Mutating a minibinder against a Pseudomonas YlbF family regulator

The target is a YlbF family regulator from Pseudomonas, or possibly one domain of it: MDMQALKQTAIELRKQLELYKAKEPAALALYGQMESLISAAERGEIDTEVEARNIPGHRIMDESNLRNYRALSVAYSNFYVELIDGRSSDTLKIIEDIMKKVRP

The starting design is a 94-residue minibinder: SEKEFRKMVLSVAKTLIEILTKKGKDDLAKKATDLYKKLKNSNDPDMPREVLEEALEIAFENFSDDEIVEALKAFGRADERLIPFADIVERYLN

A model of the two together, with the target as the first chain:
């Protein structure tokens, strides 16, 4: 697990949530769901992958207008990928390799 | 884990069959069905990776950029471990 990357993605996700929490009720709700994970990541307390079922927020991202805020959506996805150790995942490597092969 | 990866790939193949069938691409849906059956009936530890590669090739070779993102979102609805990959691929395609 890349703990420096995880910390940086947590910092960016917090930044985006702070920008939108006052005007978007869904951003405030997502912030409430994610805050403990964000804090633990910022403190370096997450050193093993988190199972996807234990990461909240995907329903809010799919069912609210937050998916239309690109920077917030990207920040959520980047944090999620680091939490599941996704950059070392065979799945992501396979997706990237096939995409480059077929769509150069 | 190998068991969880296998389960994920079965979910991808099953979802791809549904997408291809709804789009009327019956020859590709048959290919995806053969992949699903091959994985379901195999104990080869390398089979899940091979099936995932072939399933993704079908999608990337035969779908538009918008259809690929849509398919990846459908995979994420079927298996939550795939949720972030739609956004990653969408960024790459743009």
């Amino acid at each position: 697990m890349d703990m420096q990357a995880l910390k940086q993605t947590a910092i960016e996700l917090r930044k985006q949530l702070e920008l939108y929490k006052a005007k978007e009720p869904a951003a405030l709700a997502l912030y409430g769901q994610m805050e403990s994970l964000i804090s633990a990541a910022e403190r370096g307390e997450i050193d093993t992958e988190v199972e996807a079922r234990n990461i909240p927020g995907h329903r809010i991202m799919d069912e609210s207008n937050l998916r239309n805020y690109r920077a917030l959506s990207v920040a959520y996805s980047n944090f999620y990928v680091e939490l599941i150790d996704g950059r070392s995942s065979d799945t992501l490597k396979i997706i990237e390799d096939i995409m480059k092969k077929v769509r150069p | 884990s190998e068991k969880e990866f296998r389960k994920m790939v079965l979910s991808v193949a099953k979802t791809l069959i549904e997408i291809l069938t709804k789009k009327g691409k019956d020859d590709l849906a048959k290919k995806a069905t053969d992949l699903y059956k091959k994985l379901k009936n195999s104990n080869d530890p390398d089979m899940p990776r091979e099936v995932l590669e072939e399933a993704l090739e079908i999608a990337f070779e035969n779908f538009s950029d918008d259809e690929i993102v849509e398919a990846l979102k459908a995979f994420g609805r079927a298996d939550e471990r795939l949720i972030p990959f739609a956004d990653i691929v969408e960024r790459y395609l743009n």

The site is mostly helical. Binder helix 3 lies along the target's hydrophobic I94, I95, I98, M99 and V102, and the following loop and helix 4 meet target R103. Binder helix 5 shares that stretch and also covers target H58, V74, S77, Y80 and V81.

All structures and binding effects here are computed, not measured in a laboratory. Each mutant is made from, and compared with, the best design so far, called the incumbent.

Binder Y92, in helix 5, rests against target M99. Would dropping Y92M from the panel mean missing a better binder?

Prediction: Yes, keep it; it is expected to bind better. M92 retains M99 and also reaches target E96, perhaps because a flexible chain fits here more easily than a rigid ring. Y92M is carried forward.

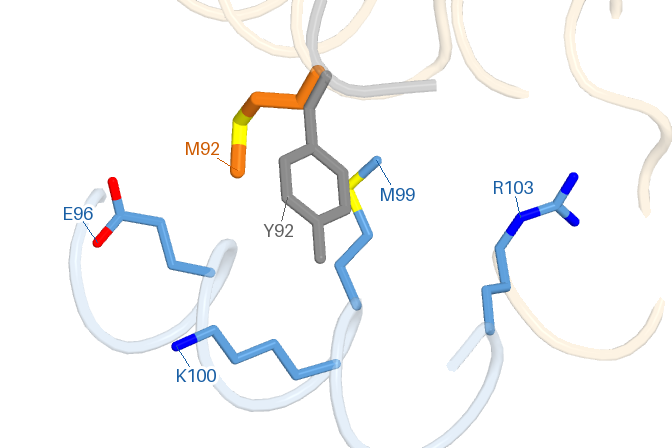
Y92M beside target E96, M99, K100 and R103, with the old side chain gray, the new one orange and target residues blue. Throughout, dashed lines are the polar contacts of just the one model drawn; the text counts only contacts that most of the models share.

Binder D65, in helix 4, forms a salt bridge with target R103. If the incumbent acquires D65Q, which direction would binding move?

Prediction: Sharply downward, most likely. The mutant cannot be placed reliably on the target. Glutamine is longer and uncharged, so losing the charge pair is a plausible cause.

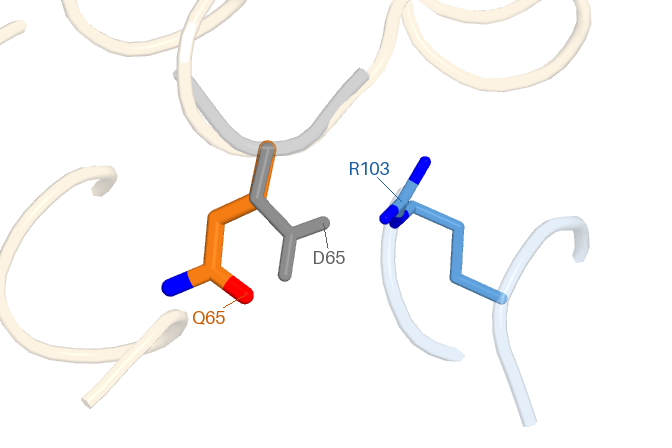
D65Q laid onto the earlier design's pose, beside target R103.

Binder D87, in helix 5, hydrogen-bonds to target S73 and S77. Is the D87E mutant a stronger binder?

Prediction: No, it should bind about as well. E87 forms a salt bridge with target R70 and touches S73, V74 and S77, but gives up the hydrogen bonds. The gain and loss may cancel. The incumbent keeps D87.

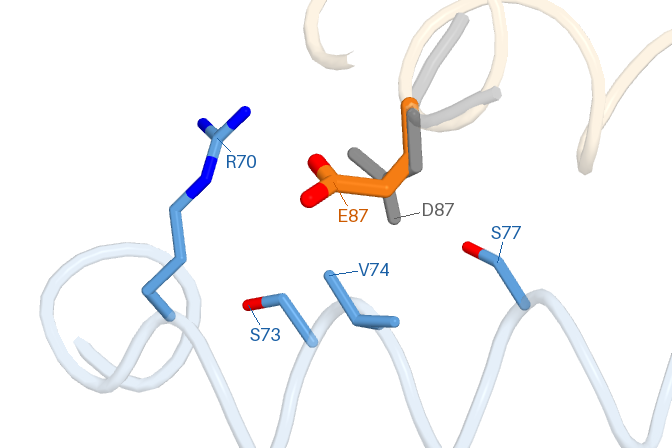
D87E with target R70, S73, V74 and S77.

Binder D65 pairs with target R103, while F85 in binder helix 5 sits against target T91, L92 and I95. Will D65E/F85L let the binder engage the target more strongly?

Prediction: No, modelled binding is far weaker, and no dependable complex emerges. Glutamate may hold its charge too far out, or leucine may cover too little of the hydrophobic patch. The effects cannot be separated, and neither mutation is kept.

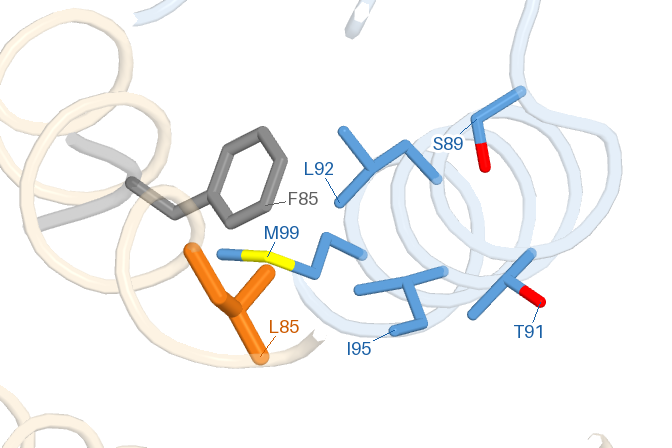
F85L with target S89, T91, L92, I95 and M99.

Binder R81, in helix 5, only grazes target A52 and I84. Would leaving out R81G mean passing over a better binder?

Prediction: No, drop it; computed binding declines steeply, and the binder's placement becomes uncertain. Such light contacts do not explain the loss. Glycine's flexibility may destabilize the helix.

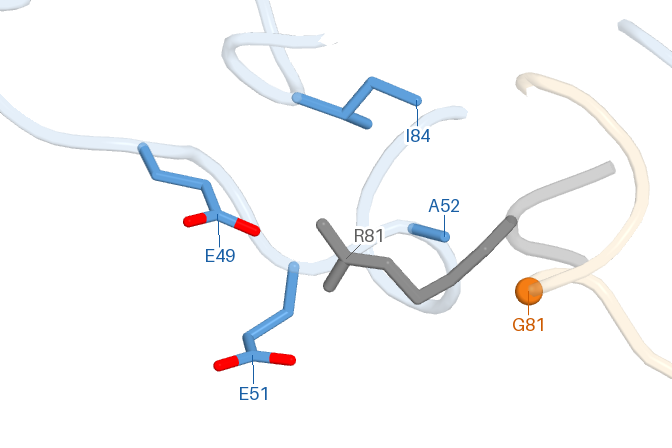
R81G laid onto the earlier design's pose, near target E49, E51, A52 and I84.

In binder helix 3, L56 touches target I94, I95 and I98; in binder helix 5, I83 touches target H58 and Y80. Supposing the incumbent acquires L56F/I83F, which way would binding go?

Prediction: Upward, most likely. F56 contacts target T91, I94 and I95, while F83 keeps H58 and Y80 and adds target M61 and Y76. Some contacts disappear elsewhere, including a hydrogen bond from binder R91 to target N78. The larger rings probably fill their sites more fully, though this mutant cannot apportion the credit. Both mutations join the incumbent.

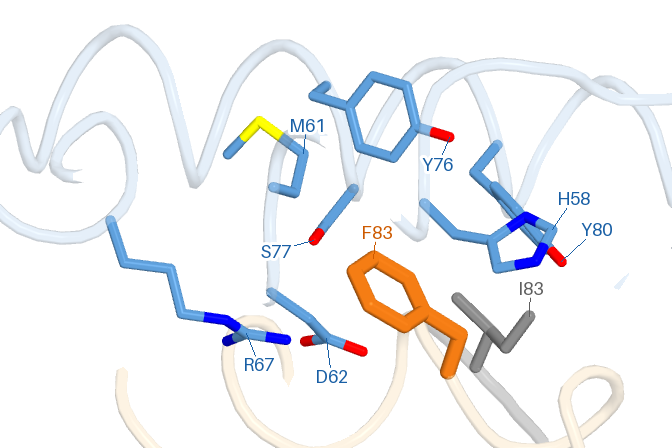
I83F among target H58, M61, Y76 and Y80.

Binder F83 now nestles among target H58, M61, Y76 and Y80. Does F83H make a stronger binder?

Prediction: No, a weaker one is expected. H83 holds H58 and Y80 but loses M61 and Y76. A smaller, more polar ring seems less suited to this largely hydrophobic pocket, and F83 stays.

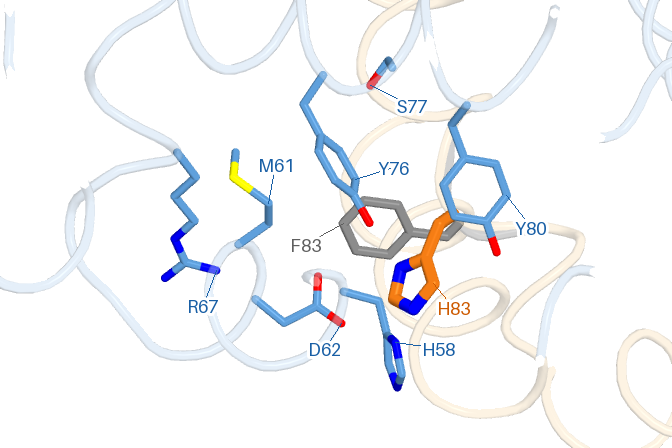
F83H with target H58, M61, Y76 and Y80.

Binder F56 lies against target T91, I94 and I95, and binder S64, in a loop, just brushes target R103. Will F56I/S64Y give a firmer hold on the target?

Prediction: No, the modelled hold is weaker. I56 trades the ring's contacts for target I98, and Y64 still hardly reaches R103. The salt bridge from binder R49 to target D90 also goes. The contacts point toward position 56, but neither mutation is tested alone, and both are set aside.

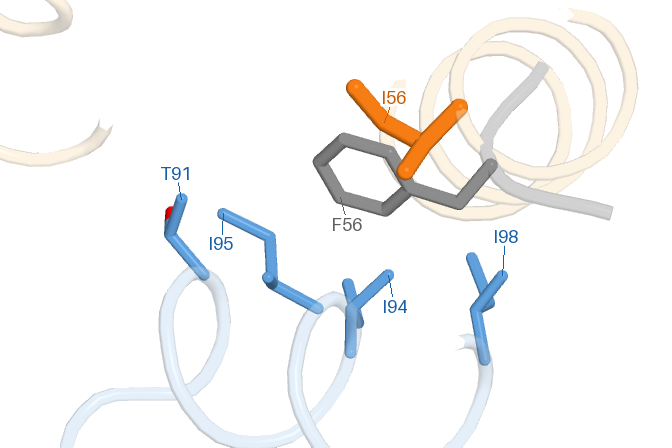
F56I beside target T91, I94, I95 and I98.

F83A trims the binder ring that touches target H58, M61, Y76 and Y80 to a methyl group. Would skipping it mean missing a better binder?

Prediction: No, skip it; predicted binding falls a long way, with no trustworthy bound arrangement. Alanine suits helices well, so an emptied pocket is a likelier cause than a damaged helix.

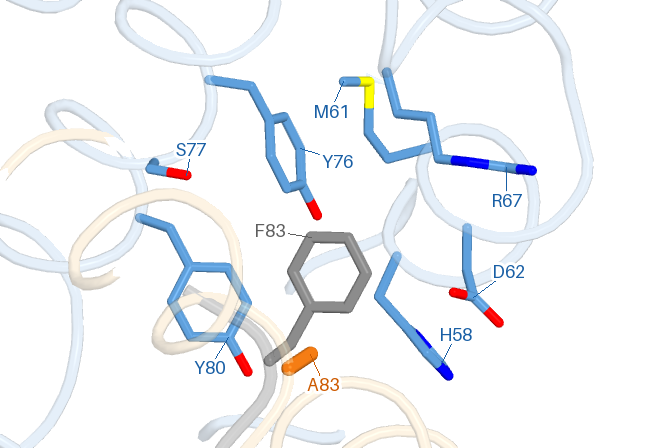
F83A with target H58, M61, Y76 and Y80.

Binder F60, in helix 3, covers target I95, I98 and M99 and makes a backbone hydrogen bond to R103. Binder F83 occupies the pocket at target M61 and Y76. Where would binding move with F60R/F83V?

Prediction: Far downward, most likely, and the complex is no longer well defined. Arginine brings charge to a hydrophobic surface, and valine is probably too short for the pocket. Either or both could be responsible, and the incumbent is unchanged.

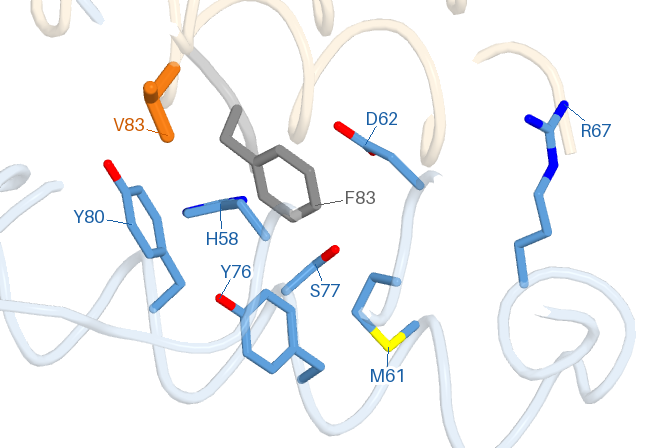
F83V with target H58, M61, Y76 and Y80.

F83S puts a small hydroxyl side chain where the binder's ring meets target H58, M61, Y76 and Y80. Is this mutant a stronger binder?

Prediction: No, it is computed to be much weaker and finds no convincing position on the target. Together with alanine and histidine, serine suggests that this pocket needs nonpolar bulk.

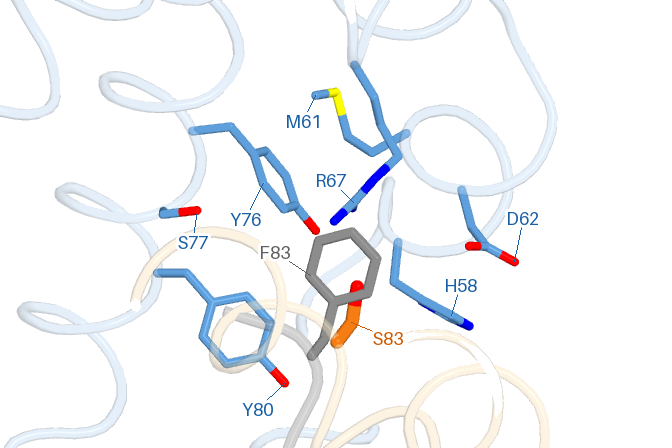
F83S with target H58, M61, Y76 and Y80.

Binder F60 contacts target I95, I98 and M99, and E90 in binder helix 5 forms a salt bridge with target R70. Will F60I/E90R let the binder engage more strongly?

Prediction: No, far weaker binding is expected, with a structure too uncertain to read contacts from. Isoleucine lacks the ring's reach, and R90 would set a positive charge near target R70. Their shares of the loss are unknown, and neither is carried forward.

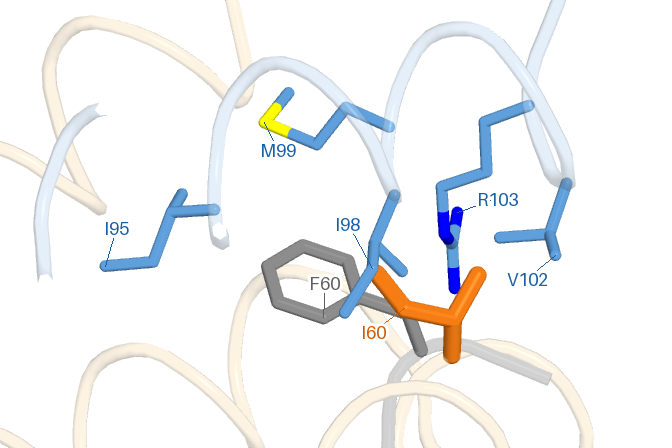
F60I laid onto the earlier design's pose, with target I95, I98, M99, V102 and R103.

Binder E80, near the start of helix 5, touches target A52 and makes a backbone hydrogen bond to target Y80. Would dropping E80P from the panel mean losing a better binder?

Prediction: Yes, keep it; modelled binding improves. P80 preserves the hydrogen bond, and binder R81 takes over the contact with A52. The contacts change too little to explain the gain. Proline often suits a helix's first turn and may steady the backbone here. E80P enters the incumbent.

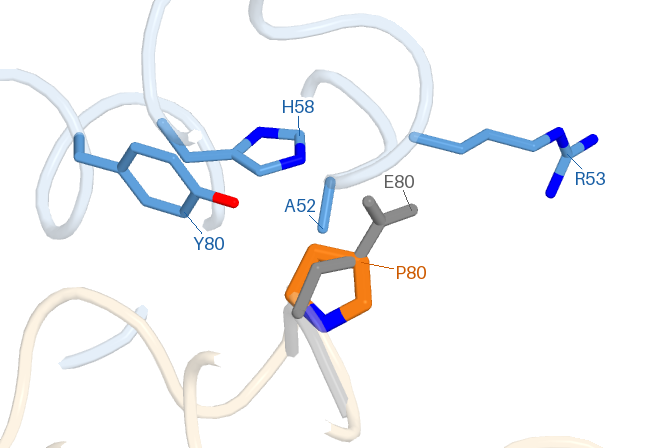
E80P near target A52, R53, H58 and Y80.

Binder F60 still lies across target I95, I98 and M99, its backbone bonded to R103. If the incumbent takes on F60V alone, which direction would binding move?

Prediction: Steeply downward, most likely. V60 touches target I98, M99 and V102, but loses I95 and the hydrogen bond. Contacts also shift at binder L52 and F56, suggesting that the large ring helps seat all of helix 3. F60 remains.

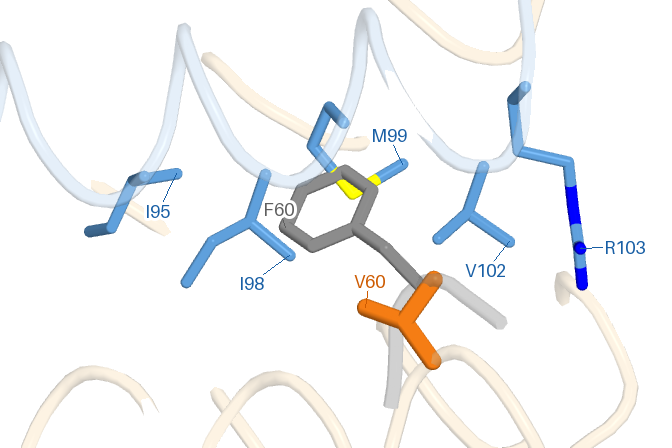
F60V with target I95, I98, M99, V102 and R103.

Binder I88, in helix 5, leans on target V81. Is the I88T mutant a stronger binder?

Prediction: No, it is predicted to be far weaker, with no reliable fit to the target. Threonine is branched like isoleucine but smaller and polar, and its hydroxyl may be costly to bury against valine.

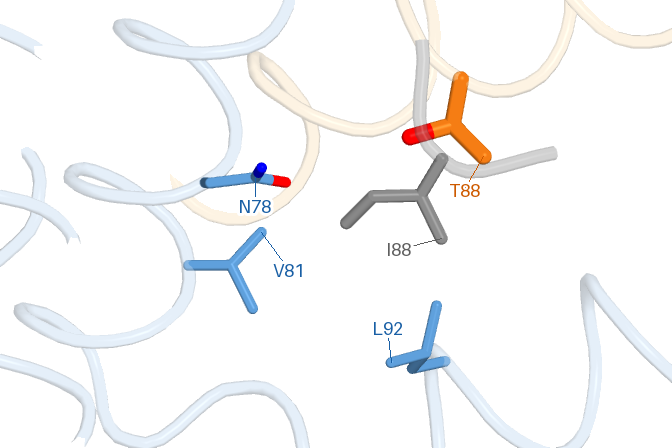
I88T beside target N78, V81 and L92.

Binder R91, late in helix 5, now makes only glancing contact with target R70 and N78. Will R91Q let the binder engage the target more strongly?

Prediction: Yes, much more strongly in the modelled complex. Q91 settles against target V74. Elsewhere, binder E57 gains target I98 and binder F85 loses target I95. These modest shifts hardly account for so large a gain; removing a positive charge near target R70 may also help. R91Q is carried forward.

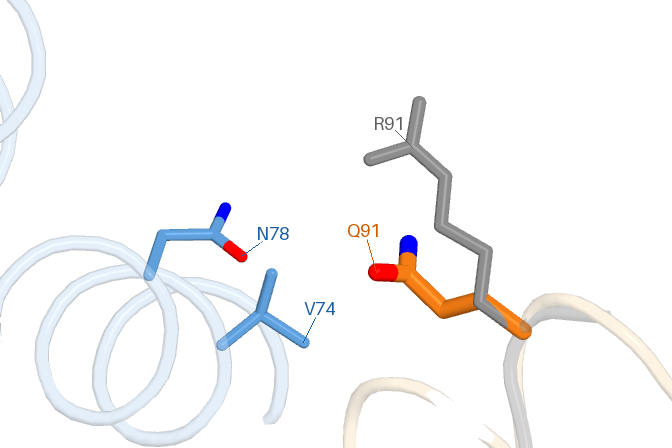
R91Q beside target V74 and N78.

Binder P84, within helix 5, fits against target S77, Y80 and V81. Would omitting P84G mean overlooking a better binder?

Prediction: No, omit it; expected binding drops heavily. G84 only skims S77 and V81, and neighboring binder F83 loses target M61. The proline ring probably supplies both contact surface and a backbone shape that positions its neighbors.

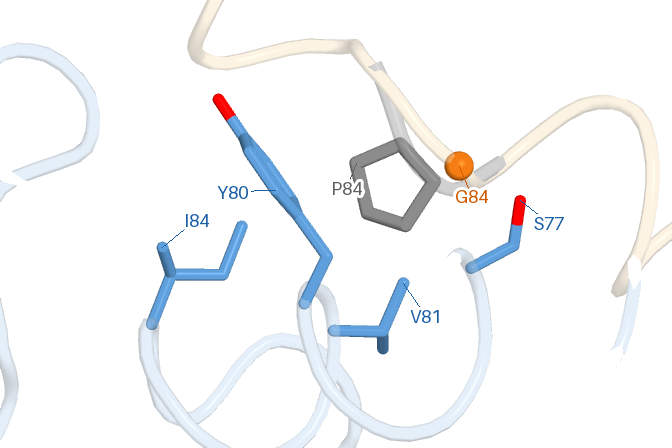
P84G with target S77, Y80, V81 and I84.

The best design of the series carries L56F/E80P/I83F/R91Q/Y92M. It is predicted to bind far better than the start, with a confidently modelled interface.

Its sequence is: SEKEFRKMVLSVAKTLIEILTKKGKDDLAKKATDLYKKLKNSNDPDMPREVLEEAFEIAFENFSDDEIVEALKAFGRADPRLFPFADIVEQMLN

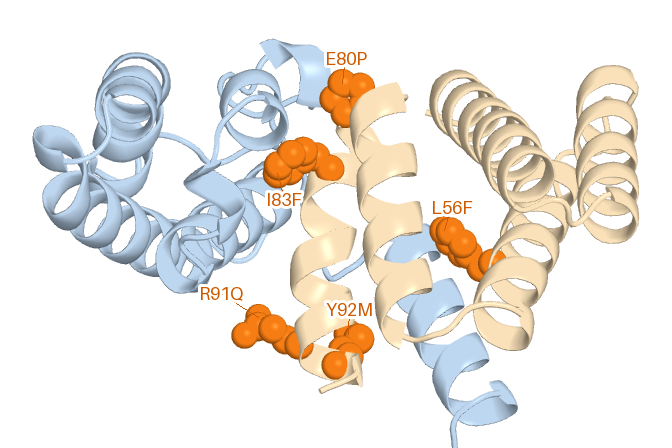
The whole final complex, with the target pale blue, the binder pale orange and side chains that differ from the start as orange spheres.

What, then, does this target want from a binder?

The predictions favor large hydrophobic side chains in two regions. Binder F83 fills the pocket of target H58, M61, Y76 and Y80, and binder F60 covers target I95, I98 and M99. Single mutations support both, as they do binder I88 against target V81. Binder F56 and F85, near target T91, also appear useful, though they are changed only alongside other positions.

Around these, the predictions favor aspartate at binder 65 facing target R103, neutral glutamine at binder 91 by target V74, and methionine at binder 92 on target M99. Binder 87 accepts either acidic residue near target R70 and S77. An acid at binder 90 also pairs with R70, with less direct evidence of its worth. Helix 5 fares best with proline at 80 and 84.

The changes to avoid, by these predictions, are shrinking binder F60 or F83, putting polar side chains at binder 83 or 88, removing the charge at binder 65, and introducing glycine at binder 81 or 84. Positive charge near target R70 also looks unfavorable.